The surface in question belongs to a DUF35 domain-containing protein, where hydrophobic side chains on several strands lie beside a proline-bearing loop. A helical minibinder of 71 residues is modelled across it.

Target: MTKQIPLVDYLVLDDGDPHLMARECTHCGARFFDRRNACANCFATEFTTVPVPTEGTVRTFTIVTFAAPGIPTPFIASVVDCDGTQVRANLINIDPDPEHVHDGMKVRLATYAIGTDAQGTEAIGFGFEPAT

Starting binder: SFYRMIQLFAEAVGFFSEEEAYRFLQAAREFTKEEFKEQFRELVERAGNDLSEERFQHLFDMFWDFVKAQQ

A model of the two together, with the target as the first chain:
């Protein structure tokens, strides 16, 4: 059987329903993807985990044309606003040029295999693709 | 662990995301130890990380061991 591992621990690979989980401060509602002992906004120490909407809008982006060995270019680095939760991710399945990518563009979460290790385990990343 | 190593590398070299870190570290399996050290030093310098030589060597050894463990 082919084993899959998400590249980040906040990516859930539900069969046919992949999504991100944020840690939400129970006191102020601020959301984070990293593990932390205290909320950066209000310093409370209790969190829940909540699913992030898979649809969003591009808040800002940049087209990266130079990168380290092994990293394909160009790629589109973006911040996507998923109903108030800001997500850093690449835009995918879209031509990486200013005529096709816009602030405010509607997008949705998509996953893809990035690579496979020697044991046959696939590393699964995520990005956002046009929602039309 | 896997997640932590990828996250730490991305932070050390200032990559946009864990995907870039993973892809670079996968490509590094084709590097000699000396090539990886030079690439890692260039990335750290471009990121503006002001690491002592002792800290640099510690991180380098840790990441090189991680690269070797990926067969």

Every structure and outcome here comes from comparing computer predictions, and none is measured. Each round alters the incumbent, the best design so far. Changed residues are always the binder's, and the residues they touch are the target's.

Q: Phe15 touches Ala68 and Ile71, while Glu20 touches Ile71 and Phe75. Does p.Phe15Leu with p.Glu20Tyr sacrifice binding strength?

A: Yes, much of the predicted strength goes. The variant has no reliable placement, so contacts cannot say which change is responsible.

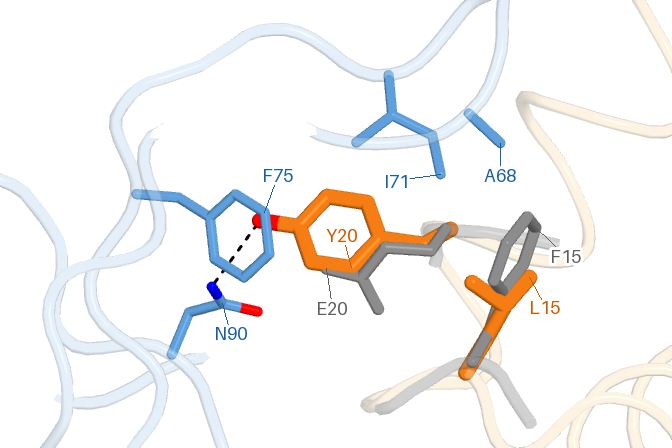
Binder changes p.Phe15Leu and p.Glu20Tyr, old side chains gray and new orange, with target Ala68, Ile71 and Phe75 in blue. The close-ups each come from a single predicted structure, whose polar contacts are dashed; a bond that most other predictions lack is treated as absent in the text.

Q: Arg23 lies against Ile71, Pro72 and Ile114, and Phe24 against Ala68 and Pro69. If p.Arg23Glu and p.Phe24Leu were the only differences, would binding remain the same?

A: No, predicted binding would fall sharply. No dependable complex emerges; reversing a charge or removing a ring beside the target loop could be the cause.

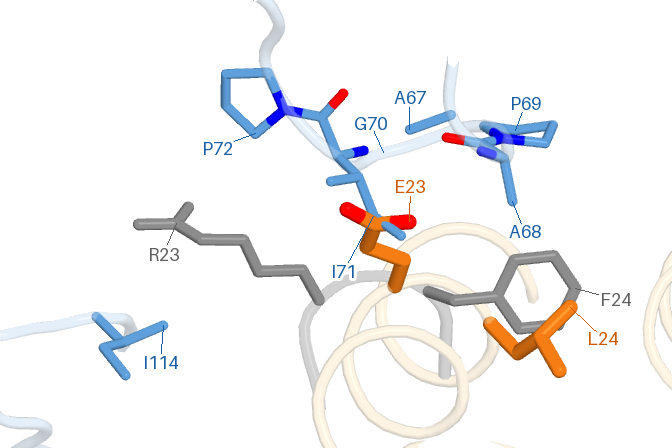
p.Arg23Glu and p.Phe24Leu, overlaid on the incumbent's pose near target Pro69, Ile71 and Ile114.

Q: Ala27 grazes Pro69 and Gly70, and Phe31 rests on Pro69. Judge p.Ala27Val with p.Phe31Tyr: does binding drop?

A: No, it is predicted to hold about steady, and the incumbent stays. Val27 and Tyr31 only brush the loop, and binder Gln39 leaves Pro69, suggesting a tolerant edge.

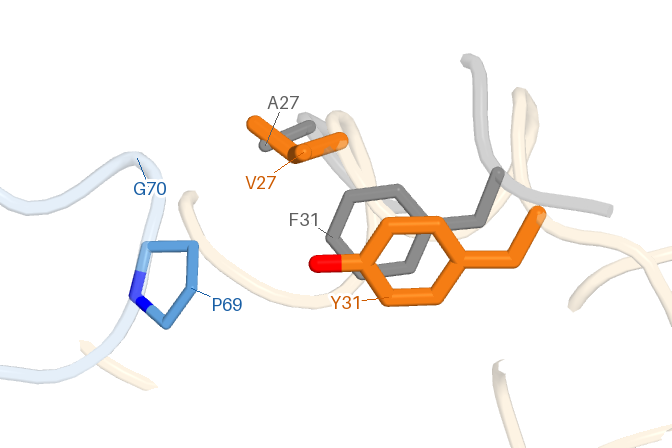
p.Ala27Val and p.Phe31Tyr beside target Pro69 and Gly70.

Q: On the binder's second helix, Tyr22 meets Leu7, Ile114 and Ala123, while Glu20 and Arg23 share Ile71. Can you tell me whether p.Glu20Asp, p.Tyr22Val and p.Arg23Val make it bind less or more avidly?

A: Far less avidly, by prediction. Its position is uncertain, but three shorter side chains may fail to reach the target.

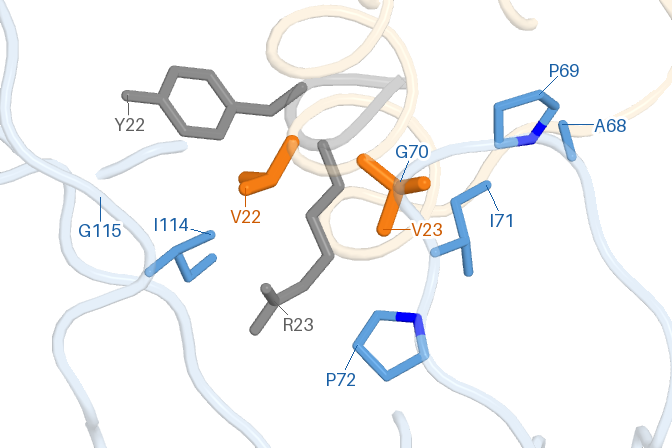
p.Tyr22Val and p.Arg23Val, overlaid on the incumbent's pose near target Ile71 and Ile114.

Q: Tyr22 covers Ile114, and Phe24 covers Pro69. Does p.Tyr22Met with p.Phe24Leu cost binding strength?

A: Yes, the computed cost is large. No convincing arrangement appears; perhaps flexible or branched side chains cannot replace flat rings here.

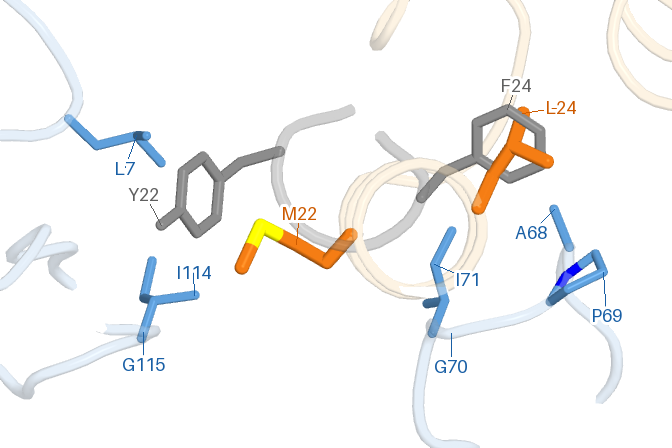
p.Tyr22Met and p.Phe24Leu, overlaid on the incumbent's pose near target Leu7, Pro69 and Ile114.

Q: Phe15 and Arg23 both contact Ile71, and Gln26 skims Thr116. With only p.Phe15Tyr, p.Arg23Tyr and p.Gln26Asn, would binding stay the same?

A: No, modelled binding would decrease greatly. There are no trustworthy contacts to explain why.

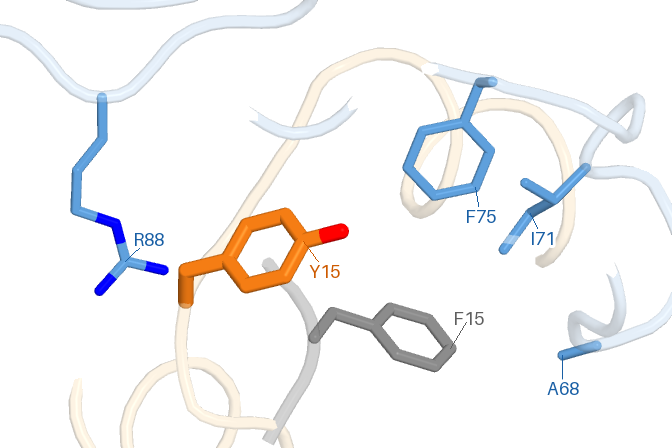
p.Phe15Tyr, overlaid on the incumbent's pose near target Ala68, Ile71 and Phe75.

Q: Glu18 leans on Leu7 and Val8, with Glu20 and Arg23 against Ile71. Judge p.Glu18Asp, p.Glu20Tyr and p.Arg23Thr together: does binding drop?

A: Yes, predicted binding drops steeply, leaving the docking unresolved. Both variants carrying Tyr20 fare badly, hinting at crowding, though neither tests it alone.

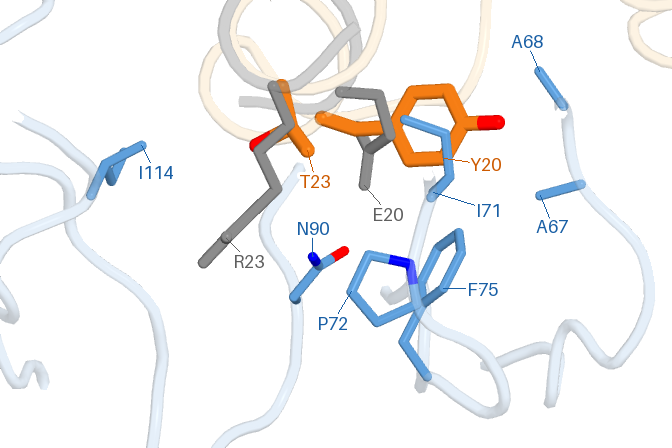
p.Glu20Tyr and p.Arg23Thr beside target Ile71, Phe75 and Ile114.

Q: Phe15 and Phe24 share Ala68, while Tyr22 reaches Leu7 and Ile114. Would you expect less or more avid binding from p.Phe15Asn, p.Tyr22His and p.Phe24Ile?

A: Much less avid, as computed. The binder finds no clear seat, possibly because so much hydrophobic surface disappears at once.

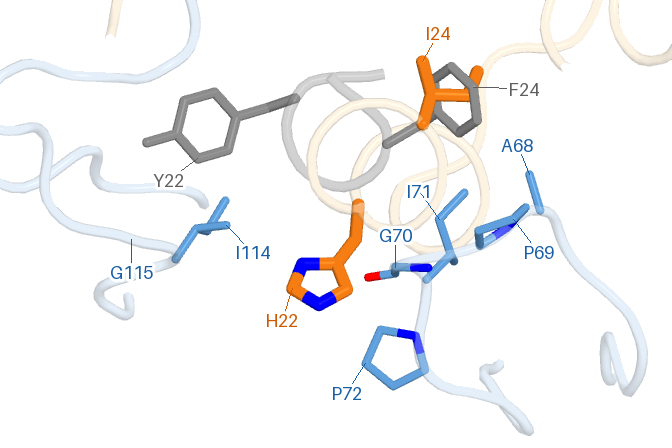
p.Tyr22His and p.Phe24Ile, overlaid on the incumbent's pose near target Pro69 and Ile114.

Q: Tyr3 lines Pro6 through Asp9, hydrogen bonding to the Pro6 backbone. Phe16 contacts Ala77, Ser78, Arg88 and Ala89, and Glu20 contacts Ile71 and Phe75. Do p.Tyr3Leu, p.Phe16Tyr and p.Glu20Lys sacrifice strength?

A: Yes, predicted strength suffers heavily. Leu3 keeps only Leu7, Tyr16 lies on Phe75 and Ala77 with a hydrogen bond to Asn90, and Lys20 keeps the same neighbours. Thinner packing at position 3 or the reversed charge may contribute.

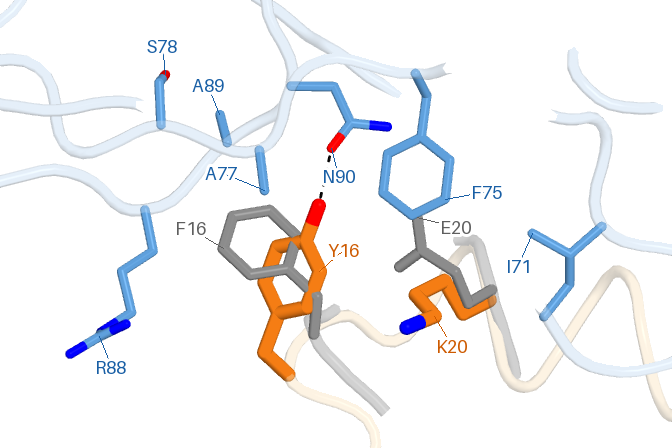
p.Phe16Tyr and p.Glu20Lys beside target Ile71, Phe75, Ala77 and Asn90.

Q: Gln7, on the first helix, has no lasting partner, while Tyr22 touches Leu7, Ile114 and Ala123. If p.Gln7Arg and p.Tyr22Phe were the only differences, would binding remain the same?

A: No, predicted binding would increase, and both changes enter the incumbent. Phe22 adds Gly115 to the old contacts, and binder Gln26 hydrogen bonds to the Thr116 backbone. Shedding the hydroxyl may suit this nonpolar patch, although Arg7, still without a steady partner, could also help.

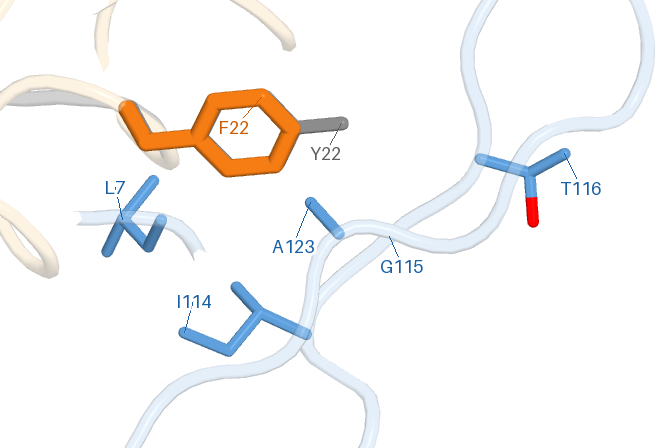
p.Tyr22Phe beside target Leu7, Ile114, Gly115 and Ala123.

Q: Tyr3 now touches Ile5, Leu7, Val8 and Asp9. In the binder's loop, Phe15 meets Ala68 and Ile71, and Phe16 sits among Ala77, Ser78, Arg88 and Ala89. Judge p.Tyr3Trp, p.Phe15Val and p.Phe16Met: does binding drop?

A: No, modelled binding climbs, and all three carry forward. The binder shifts. Trp3 spreads over Ile5, Leu7, Gly115, Thr116, Asp117, Thr121 and Ala123, hydrogen bonding to Asp117 and the Thr121 backbone. Val15 loses steady contact, and Met16 merely grazes Ala68 and Ile71.

Elsewhere, binder Arg7 and Arg23 bond to the backbones of Leu7 and Ile114 respectively. Binder Phe2 trades Leu7 for Asp117, Glu20 releases Phe75, and Phe22 releases Leu7. The broad indole, with its hydrogen bond donor, plausibly offsets these losses, but the smaller loop residues may also enable the shift.

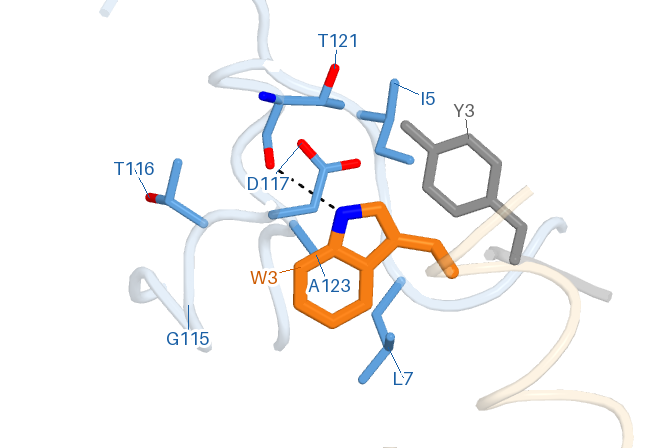
p.Tyr3Trp, with the old binder overlaid on the new pose, near target Ile5, Leu7, Asp117 and Thr121.

Q: Trp3 bonds to Asp117 and Thr121, Glu20 touches Ile71, and Arg23 spans Ile71 and the Ile114 backbone. May I ask whether p.Trp3Phe, p.Glu20Gln and p.Arg23Tyr give less or more avid binding?

A: Far less avid, by prediction. Phe3 covers less surface, Gln20 retains Ile71, and Tyr23 rests on Ile71, Pro72 and Ile114. The vanished hydrogen bonds may account for part of the loss.

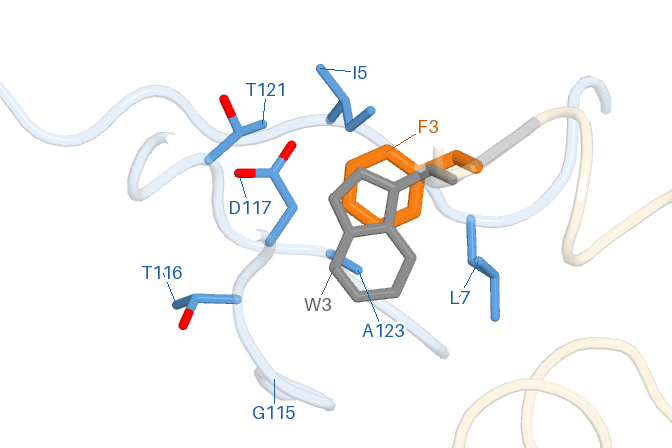
p.Trp3Phe beside target Ile5, Asp117, Thr121 and Ala123.

Q: Starting from those same Trp3 and Arg23 contacts, does p.Trp3Phe with just p.Arg23Tyr give up strength?

A: Yes, predicted strength declines. Phe3 touches Ile5, Leu7, Asp117 and Ala123 without hydrogen bonds, and Tyr23 sits as before. The decline is milder than in the previous round, which differs only by Gln20, so glutamate seems preferable there.

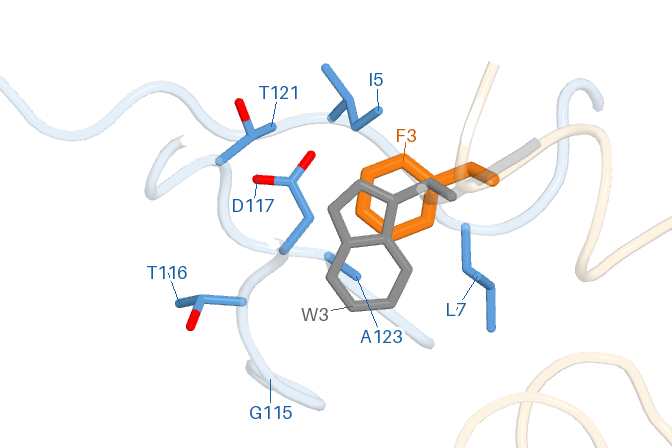
p.Trp3Phe beside target Ile5, Leu7, Asp117 and Ala123.

Q: Phe2 rests on Asp117, and Arg23 engages Ile71 and Ile114. Given only p.Phe2Tyr and p.Arg23Tyr, would binding remain the same?

A: Yes, roughly the same as computed, so the incumbent stands. Tyr2 keeps Asp117, while Tyr23 exchanges the backbone bond for contact with Pro72. This apparent tolerance points toward Phe3 as a liability in the previous two rounds.

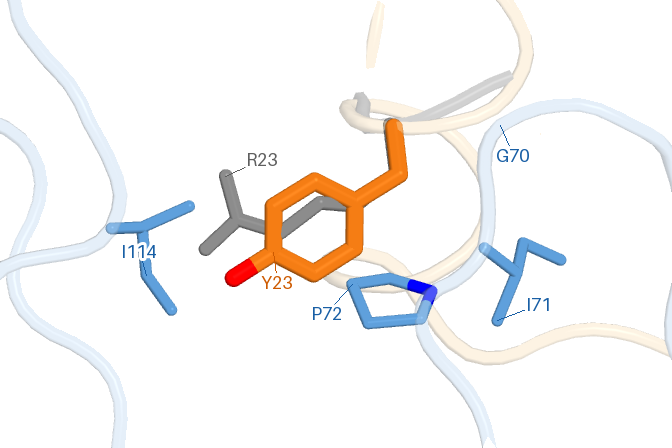
p.Arg23Tyr beside target Ile71, Pro72 and Ile114.

Q: Trp3 lies across the target strands at Asp117 and Thr121, while Gln26 now lacks a steady partner. Judge p.Trp3Phe with p.Gln26Lys: does binding drop?

A: Yes, a large drop is predicted. Lys26 bonds to the Thr116 backbone, but Phe3 lacks the indole's hydrogen bonds, and binder Arg7 and Arg23 lose theirs. Extra packing by binder Phe22 and Arg23 apparently cannot compensate.

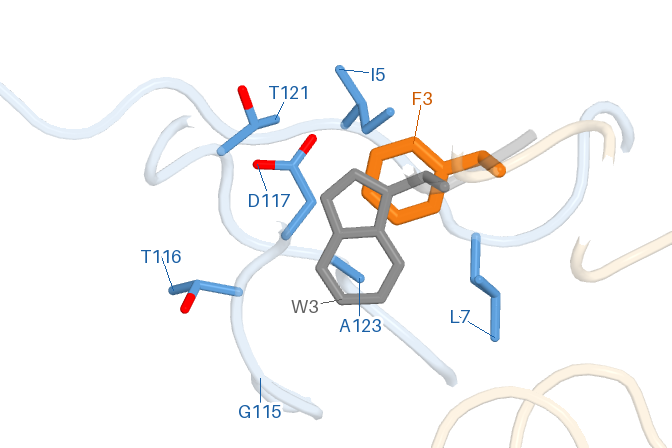
p.Trp3Phe beside target Leu7, Thr116, Asp117 and Thr121.

Q: Arg23 contacts Ile71 and Ile114, while Asn49, in a binder loop, makes no lasting contact. Would you say the variant with p.Arg23Tyr and p.Asn49Arg binds less or more avidly?

A: About equally avidly, as modelled, and neither change is kept. Tyr23 again lies on Ile71 and Pro72, and Arg49 finds no partner. Ring packing on proline may repay the lost backbone bond.

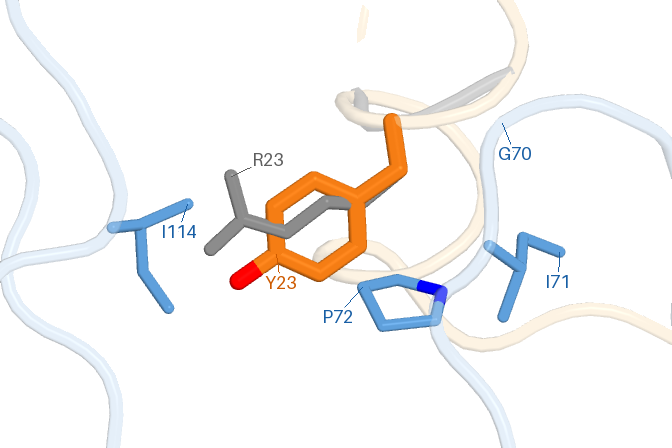
p.Arg23Tyr beside target Gly70, Ile71 and Pro72.

Q: Trp3 reaches from Ile5 to Asp117, Ile6 has no steady contact, and Glu20 touches Ile71. Do p.Trp3Phe, p.Ile6Val and p.Glu20Gln sacrifice strength?

A: Yes, predicted strength falls a long way. Val6 brushes Leu7 and Gln20 keeps Ile71, but Phe3 misses Gly115 and Thr116, and binder Arg23 loses its contacts. The absent indole and acid probably both matter.

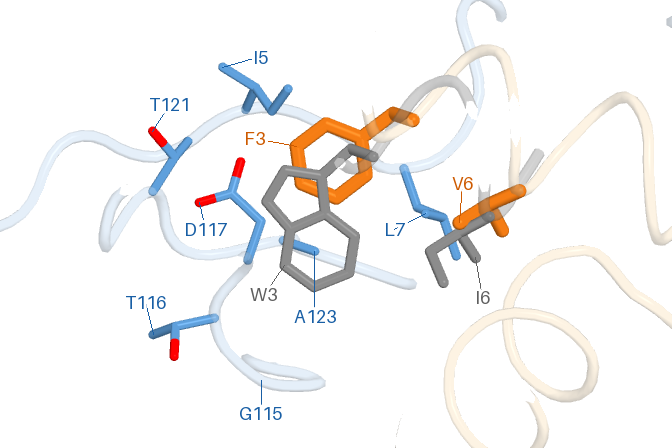
p.Trp3Phe and p.Ile6Val beside target Ile5, Leu7 and Asp117.

The best design overall carries p.Tyr3Trp, p.Gln7Arg, p.Phe15Val, p.Phe16Met and p.Tyr22Phe. It is predicted to bind far better than the starting binder, through a confidently modelled interface.

Final binder: SFWRMIRLFAEAVGVMSEEEAFRFLQAAREFTKEEFKEQFRELVERAGNDLSEERFQHLFDMFWDFVKAQQ

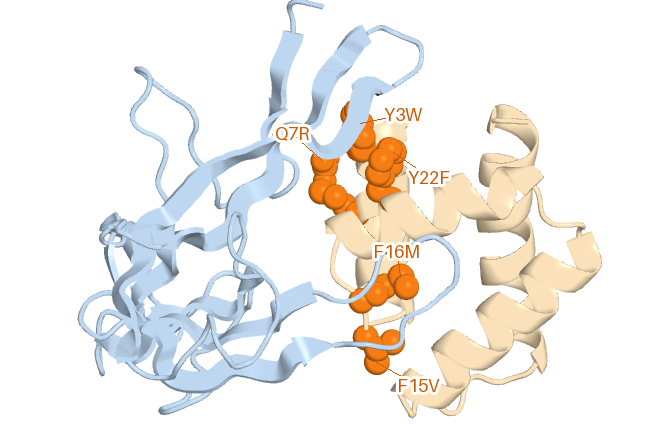
The whole final complex, target pale blue and binder pale orange, with side chains that differ from the start as orange spheres.

So what does this target want? The predictions favor tryptophan at binder position 3, covering the strands and hydrogen bonding to target Asp117 and Thr121, alongside a nonpolar ring at 22 over Ile114 and Gly115. Around them, binder Arg7 reaches the Leu7 backbone, Glu18 rests on Leu7 and Val8, and Glu19 bonds to Tyr112. At the target loop, they favor keeping binder Glu20 against Ile71 and Phe24 against Pro69, with arginine or tyrosine at 23. The rings at binder positions 15 and 16 appear dispensable once Trp3 is present.

They disfavor combinations that shrink position 3, replace Glu20, or put smaller or non-aromatic side chains at 22 or 24. Since every round combines changes, each of these preferences remains an inference.